# A nanobody interface with an SKP1-like protein

The starting design was a 118-residue nanobody that lay against helices and neighbouring loops of its target, an SKP1-like protein from Alveolata. All structures and effects on binding described here came from computation, not experiment.

Target sequence: MAEVKLKLVSSEGTTYEVEETVACKSQLIKNMVEDAGTAEEIPLPNVKSEILEKVIEYCRHYRDSSPQEIEKPLKSAMLSEVVPAWDANFVELEQEALFELILAANYLDIKSLLDLTCAKVASMLKGKTAEEIRRQFNIENDFTPEEEAQVREENKWAELE

Starting nanobody: EVQLVESGGGLVQPGGSLTLSCAASGSLSDFLLMAWYRQAPGKKRELVAGITITGIIDYMDSVKGRFTISRDNAKNSVYLQMNSLRAEDTAVYYCAAILLSPPGEEYWGQGTLVTVSS

The predicted pose of the binder on its target:
């Protein structure tokens, strides 16, 4: 029998036809289907097309299997040592895309994807100074010269050892 | 404006325990990550422990098994239970947090001094 497909609409208006079992890995989408059925388009105004494609890829990969639960605490700073190779590669993203994926996983209520993206963030923190953390997580940071001087002064102790 | 306020530092003997607390105020969004850093005299600031919004935890190796990080999302607070303290744990401990939305905004507390000495 053909599986029912849902019509997911990105923030840009692009429609994706996605199998119900795949799309309903999102608890948000599952709830919307329970409320309104499968015939209507499902608008996702907070999810860009590129990110929605990543979400669909993740959910299809785990259609017929369960993602590995991530140990707490992490046993290694190298994510590839604590999750399957596919998962580690899946979140090897430029920082802006990683943060957008985190927001999408949270919005769509996909717990395993949120856990994976959070594990990626946690793995990136070891050995970092305050400035290194800021650069890693602050996309398009437009510090004024005064703000940059203040940041350098605050980091002076880390450099002096 | 987001503000982080640490408490619980002090003087303690080797083998003793302390609990550090950090309360966040002024946030309209949840925190993606809350963490403890420390800086000993003459050393770089280093991550001690971090905990994500989903409860993923990472510890530096030297504190694993002795320290426990936890978080209370309803209070926007993070805690560090420090047991079996050693002289090398002496440092100023800083609370840090990263917002979920907008992502990547980081905030730091003023620090609380922990001294482990006989």
């Amino acid at each position: 029998m053909a599986e029912v497909k849902l019509k997911l609409v990105s923030s840009e208006g692009t429609t994706y036809e996605v199998e119900e079992t795949v799309a309903c890995k999102s608890q948000l989408i599952k709830n919307m289907v329970e409320d309104a059925g499968t015939a209507e388009e499902i608008p996702l105004p907070n999810v860009k097309s590129e990110i929605l494609e990543k979400v669909i890829e993740y959910c299809r990969h785990y259609r017929d299997s369960s993602p590995q639960e991530i140990e707490k605490p992490l046993k290694s700073a190298m994510l590839s040592e604590v999750v399957p190779a596919w998962d580690a590669n899946f979140v090897e993203l430029e920082q802006e895309a990683l943060f957008e994926l985190i927001l999408a996983a949270n919005y769509l209520d996909i717990k395993s994807l949120l856990d994976l993206t959070c594990a990626k963030v946690a793995s990136m923190l070891k050995g970092k100074t305050a400035e290194e953390i800021r650069r890693q997580f602050n996309i398009e940071n437009d510090f004024t010269p005064e703000e940059e001087a203040q940041v350098r002064e605050e980091n002076k102790w880390a450099e002096l050892e | 404006e987001v503000q982080l306020v640490e408490s619980g530092g002090g003087l303690v003997q080797p083998g003793g325990s302390l609990t550090l607390s950090c309360a966040a105020s002024g946030s309209l969004s949840d925190f993606l990550l809350m963490a403890w850093y420390r800086q000993a005299p003459g050393k770089k600031r280093e991550l001690v422990a971090g905990i994500t919004i989903t409860g993923i935890i990472d510890y530096m190796d030297s504190v694993k098994g002795r320290f426990t990080i936890s978080r209370d999302n309803a209070k926007n607070s993070v805690y560090l239970q420090m047991n079996s303290l050693r002289a090398e744990d002496t440092a100023v401990y800083y609370c840090a947090a990263i917002l979920l939305s907008p992502p990547g905004e980081e905030y730091w507390g003023q620090g609380t001094l922990v001294t482990v000495s006989s």

Residues are numbered sequentially along each chain, not by an antibody scheme. In the binder's CDR2, T52, T54 and I56 rested on the target helix bearing C118, I57 paired its backbone with target L74, and D58 formed a salt bridge with target K126. L32 of CDR1, with L100 and P103 of CDR3, covered a largely hydrophobic patch made of target F99, I102, L103 and N106. Framework residues Y37 and L47 met target I133 and L125, respectively.

## CDR2 and the helix beneath it

Trial 1 introduced D58I, which was predicted to help binding. The aspartate had paired with target K126; isoleucine still lay against that lysine and also reached target A122, while binder D61 took over the salt bridge. The design probably profited from gaining hydrophobic contact without leaving the lysine's charge unpaired. It became the running best.

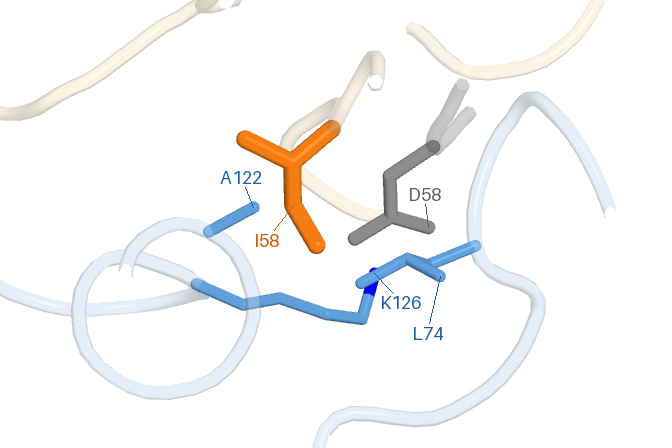
D58I beside target L74, A122 and K126, with the old side chain in gray, the new one in orange and target residues in blue. In every panel, a dashed line is a polar contact in that particular model; the text follows the consensus of the predictions, so the two can differ.

In trial 2, swapping in T52I and E105R left a far weaker predicted binder, and both were discarded. I52 kept the contact with target C118 and added A122, but binder T54 lost its hydrogen bond to target D115, and binder I56 left target L74. Position 105 made no lasting contact with either side chain. Extra bulk at 52 may have disturbed its neighbours, although the mutations were not tested separately.

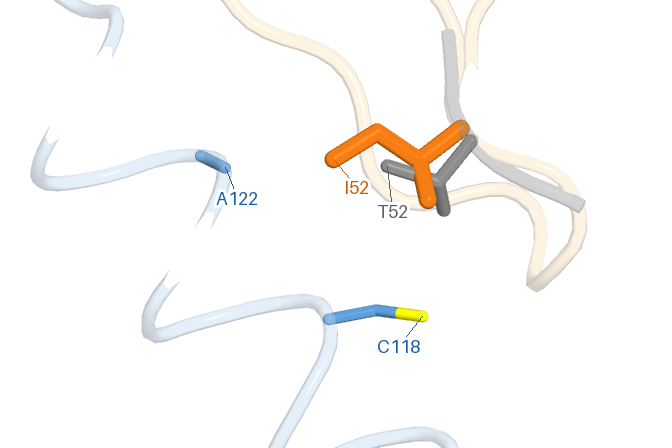
T52I with target C118 and A122.

Trial 3 paired T54H with I57L, which appeared to compromise modelled binding severely. H54 still hydrogen-bonded to target D115 and now touched K111, but lacked threonine's backbone hydrogen bond to target K72 and its contact with C118. L57 preserved the contacts of I57. Suspicion therefore fell on the larger histidine ring, and neither mutation was kept.

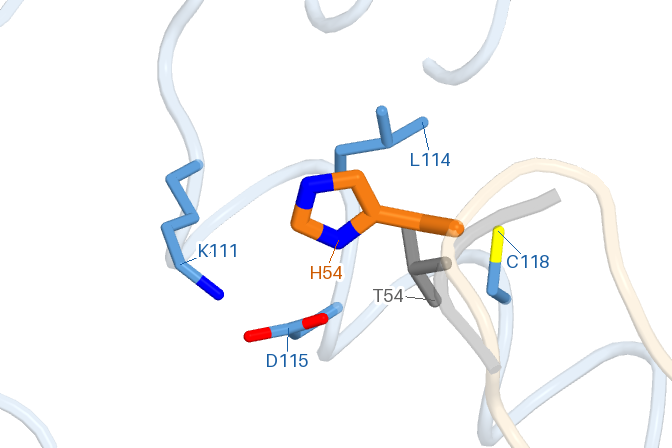
T54H among target K111, L114, D115 and C118.

## CDR1 and the adjoining helical surface

Trial 4 tested L32F, which appeared to impair computed binding and was dropped. Leucine had rested on target F99 and I102, whereas phenylalanine met V121 instead, and binder I56 lost contact with target A119. The rigid ring seemingly fitted this surface less well, even though both side chains are hydrophobic.

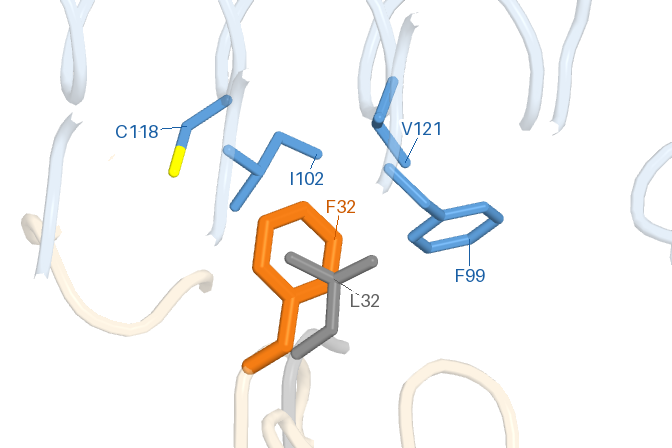
L32F near target F99, I102, C118 and V121.

In trial 5, the I53L variant's predicted hold was neither firmer nor looser than that of the running best. Isoleucine had only grazed target C118, and leucine settled against target L114. Exchanging these similarly sized side chains apparently mattered little, and I53 stayed.

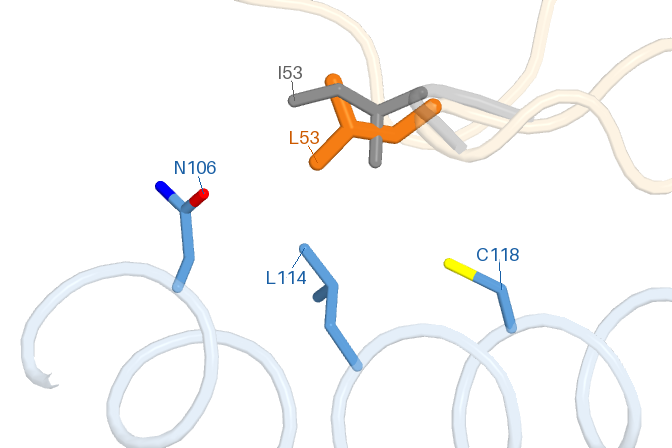
I53L with target N106, L114 and C118.

Trial 6 combined T54N and L100Y, which were predicted to hinder binding. N54 kept both of threonine's hydrogen bonds but no longer packed against target D115. Y100, like leucine, lay on target L103, and it turned the contact with target N106 into a hydrogen bond. The binder shifted, its K64 bonding to the backbone of target K75 and its Y37 leaving target A130. New hydrogen bonds thus did not guarantee a gain. Neither mutation could be blamed alone, and both were set aside.

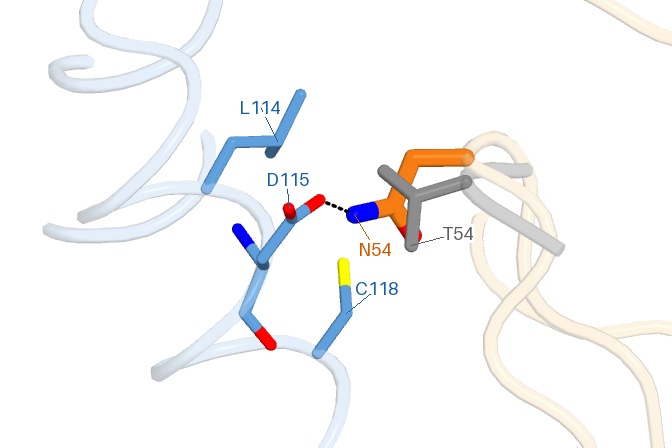
T54N beside target L114, D115 and C118.

## CDR3 and the edges of CDR2

In trial 7, swapping in P103K gave a stronger predicted binder and a new running best. Proline had covered target F99 and L103, whereas lysine merely brushed target Q95. The nanobody resettled, bringing its I98 onto target F99 and its P102 onto target L103, while framework Y37 and R45 released target A130. Because the lysine touched so little, the benefit was probably indirect, perhaps from freeing the loop of proline's backbone constraint.

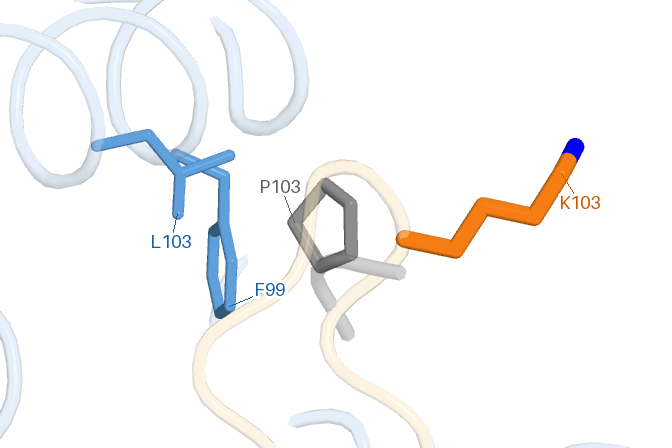
P103K with target F99 and L103.

Trial 8 made G55D, which appeared neutral in the model. Glycine and aspartate alike only skimmed target K72, and the opposite charges formed no salt bridge. G55 was retained.

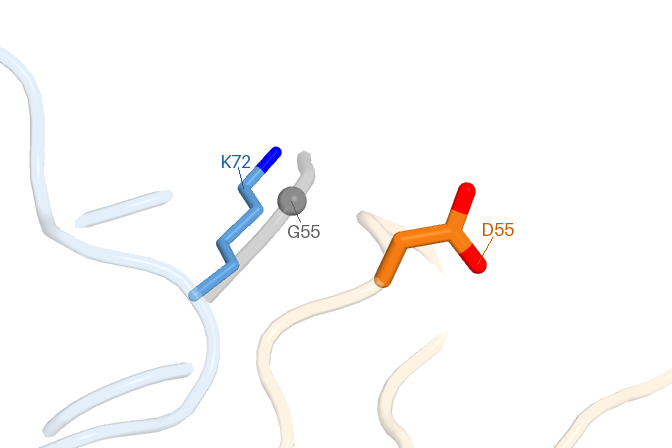
G55D next to target K72.

Trial 9 joined Y59A to S101I, and the pair appeared to impair predicted binding. Alanine gave up the tyrosine's packing against target P73, while position 101 remained marginal to the interface. As the pose changed, binder P102 left target L103, binder L100 reached target I102, and binder K103 met target F99 and formed a salt bridge with E96. Loss of the aromatic contact may have outweighed these gains, though it was not isolated. Neither mutation was carried forward.

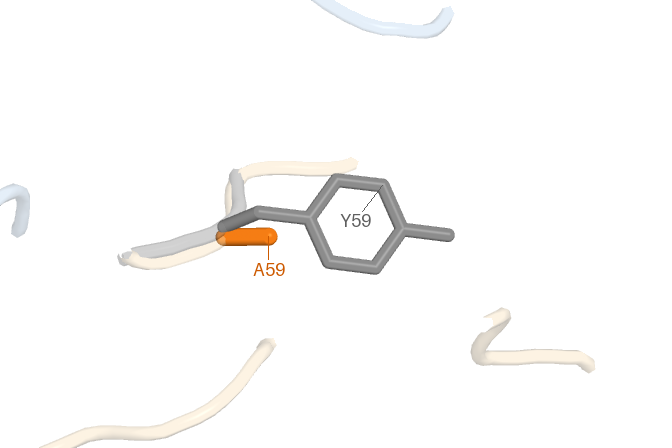
Y59A, with the old binder laid onto the new pose and no target residue close enough to be drawn.

In trial 10, the I56K variant's computed hold was far looser than that of the running best. Isoleucine had nestled among target I70, K72, L74 and A119. Lysine kept only I70 of these and formed a salt bridge with target D115, while binder T54 lost its backbone hydrogen bond to target K72. A charge pair was evidently a poor substitute for hydrophobic packing between loop and helix, so I56 remained.

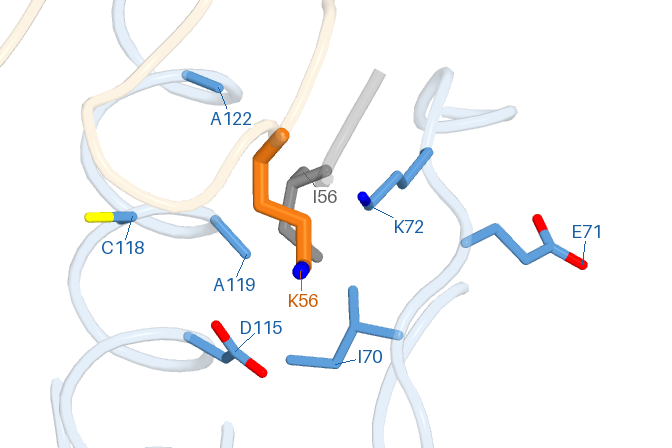
I56K amid target I70, E71, K72, D115, C118, A119 and A122.

## CDR3 and the framework contacts

Trial 11 introduced P102A and E106L, which together were predicted to help binding. Alanine largely withdrew from target L103, where proline had rested. Glutamate had scarcely reached target A130, but leucine found a hydrophobic partner in target I139. The binder moved again, returning its Y37 and R45 to target A130 and restoring the backbone hydrogen bond from R45. The leucine contact, the recovered framework contacts or both could explain the gain. The two mutations entered the running best together.

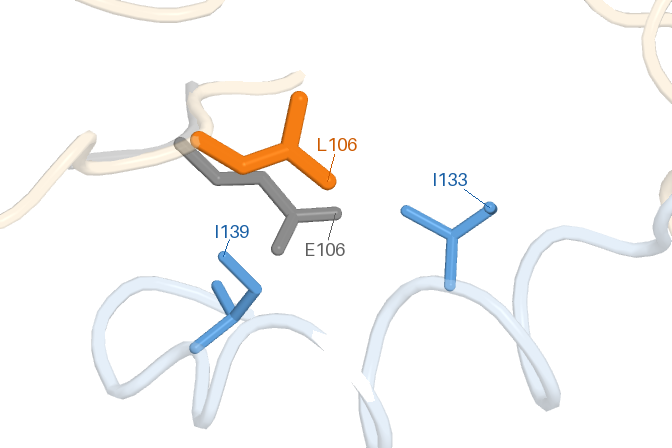
E106L near target I133 and I139, with the old binder laid onto the new pose.

## The CDR2 and CDR1 contact surface

In trial 12, swapping aspartate back in with I58D left a weaker predicted binder. Isoleucine had by now spanned target L74, A122, L125 and K126. Aspartate engaged only K126, forming a salt bridge as binder D61 lost its own, and binder Y107 lost a hydrogen bond to target N141. This supported the inference from trial 1 that the site preferred a hydrophobic side chain, and I58 was kept.

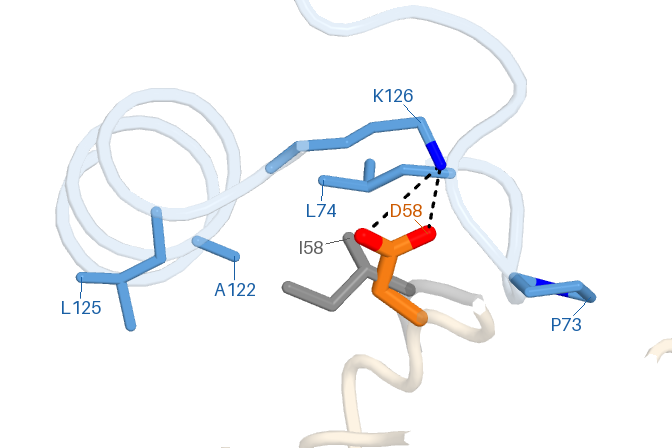
I58D with target P73, L74, A122, L125 and K126.

Trial 13 made G55W, which appeared to compromise modelled binding and was rejected. For all its size, tryptophan made only the same glancing contact with target K72 as glycine. The hydrogen bond from binder Y107 to target N141 disappeared, but the local contacts did not explain the result.

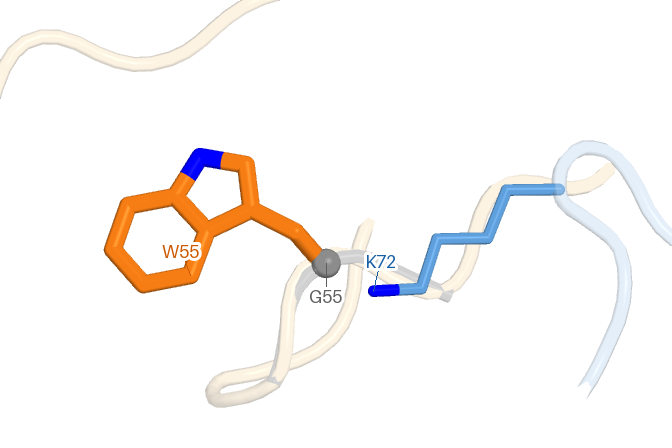
G55W beside target K72.

Trial 14 tested L32W, which appeared to impair predicted binding greatly. Leucine had touched target F99, I102 and V121, and tryptophan lost I102. Binder Y37 also left target A130, and binder T54 left target C118. As with phenylalanine, an aromatic ring seemed too bulky to sit here without unsettling other contacts, so L32 stayed.

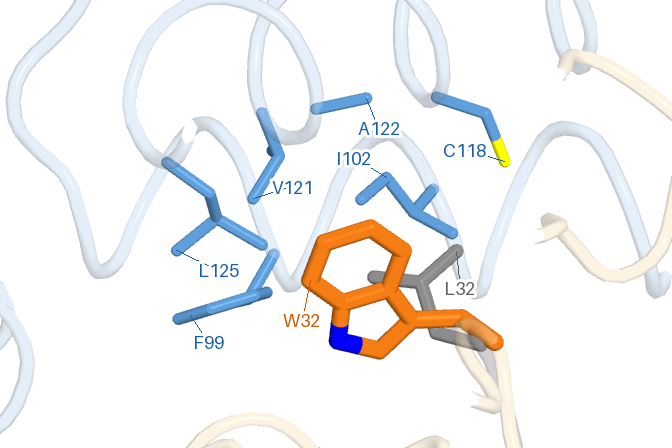
L32W among target F99, I102, C118, V121, A122 and L125.

In trial 15, the I57L variant's modelled hold was about as firm as that of the running best, and it was not adopted. Both side chains lay on target P73, and the backbone hydrogen bond with target L74 persisted. Binder I56 gained contact with target C118, while binder D61 lost its salt bridge to target K126. This tolerance strengthened the case against T54H in trial 3.

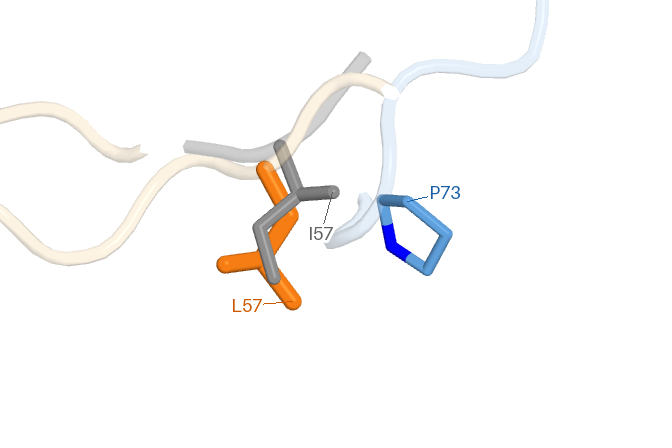
I57L against target P73.

Trial 16 combined I58D with L106V, which were predicted to hinder binding severely. Aspartate again traded broad hydrophobic packing for a salt bridge with target K126. Valine still touched target I139, but binder Y37 lost target A130 and binder T54 lost target C118. The decline exceeded that of I58D alone, suggesting that the shorter side chain at 106 added a cost in this setting. Both mutations were discarded.

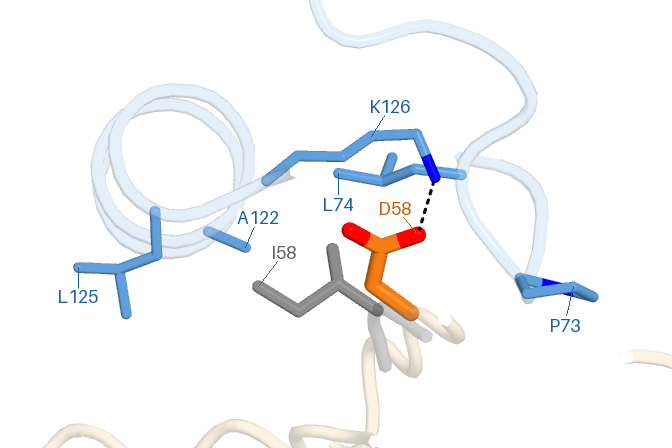
I58D in trial 16, with target P73, L74, A122, L125 and K126.

## What the target wants from a binder

The best design overall came from trial 11 and carried D58I, P102A, P103K and E106L. Its predicted binding was far better than that of the starting design, and its interface was modelled with confidence.

Final nanobody: EVQLVESGGGLVQPGGSLTLSCAASGSLSDFLLMAWYRQAPGKKRELVAGITITGIIIYMDSVKGRFTISRDNAKNSVYLQMNSLRAEDTAVYYCAAILLSAKGELYWGQGTLVTVSS

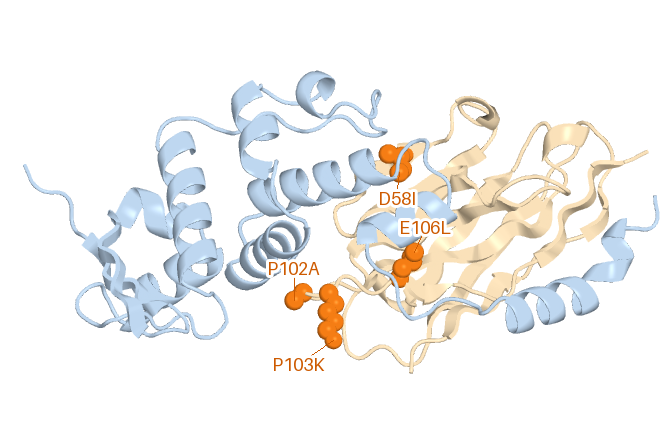
The whole final complex, with the target in pale blue, the binder in pale orange and side chains that differ from the start as orange spheres.

The predictions favored aliphatic side chains at the main packing sites: binder L32 on target F99, I102 and V121, binder I56 between target I70, L74 and A119, and binder I58 across target L74, A122 and L125. They also favored leucine at 106, facing target I139, as part of a CDR3 with A102 and K103 in place of prolines.

Polar anchors surrounded this packing. The binder's compact T54 bonded to target K72 and D115, its D61 paired with target K126, and the backbones of its I57 and R45 bonded to target L74 and A130. Binder Y59, on target P73, seemed worth preserving, while positions 53 and 57 accepted either isoleucine or leucine.

The predictions disfavored phenylalanine or tryptophan at binder position 32, tryptophan at 55, lysine at 56 and aspartate at 58. Larger residues at 52 and 54 also looked risky, although they were tried only in pairs of mutations. At both 56 and 58, a well-fitted hydrophobic side chain was worth more to predicted binding than a salt bridge made in its place.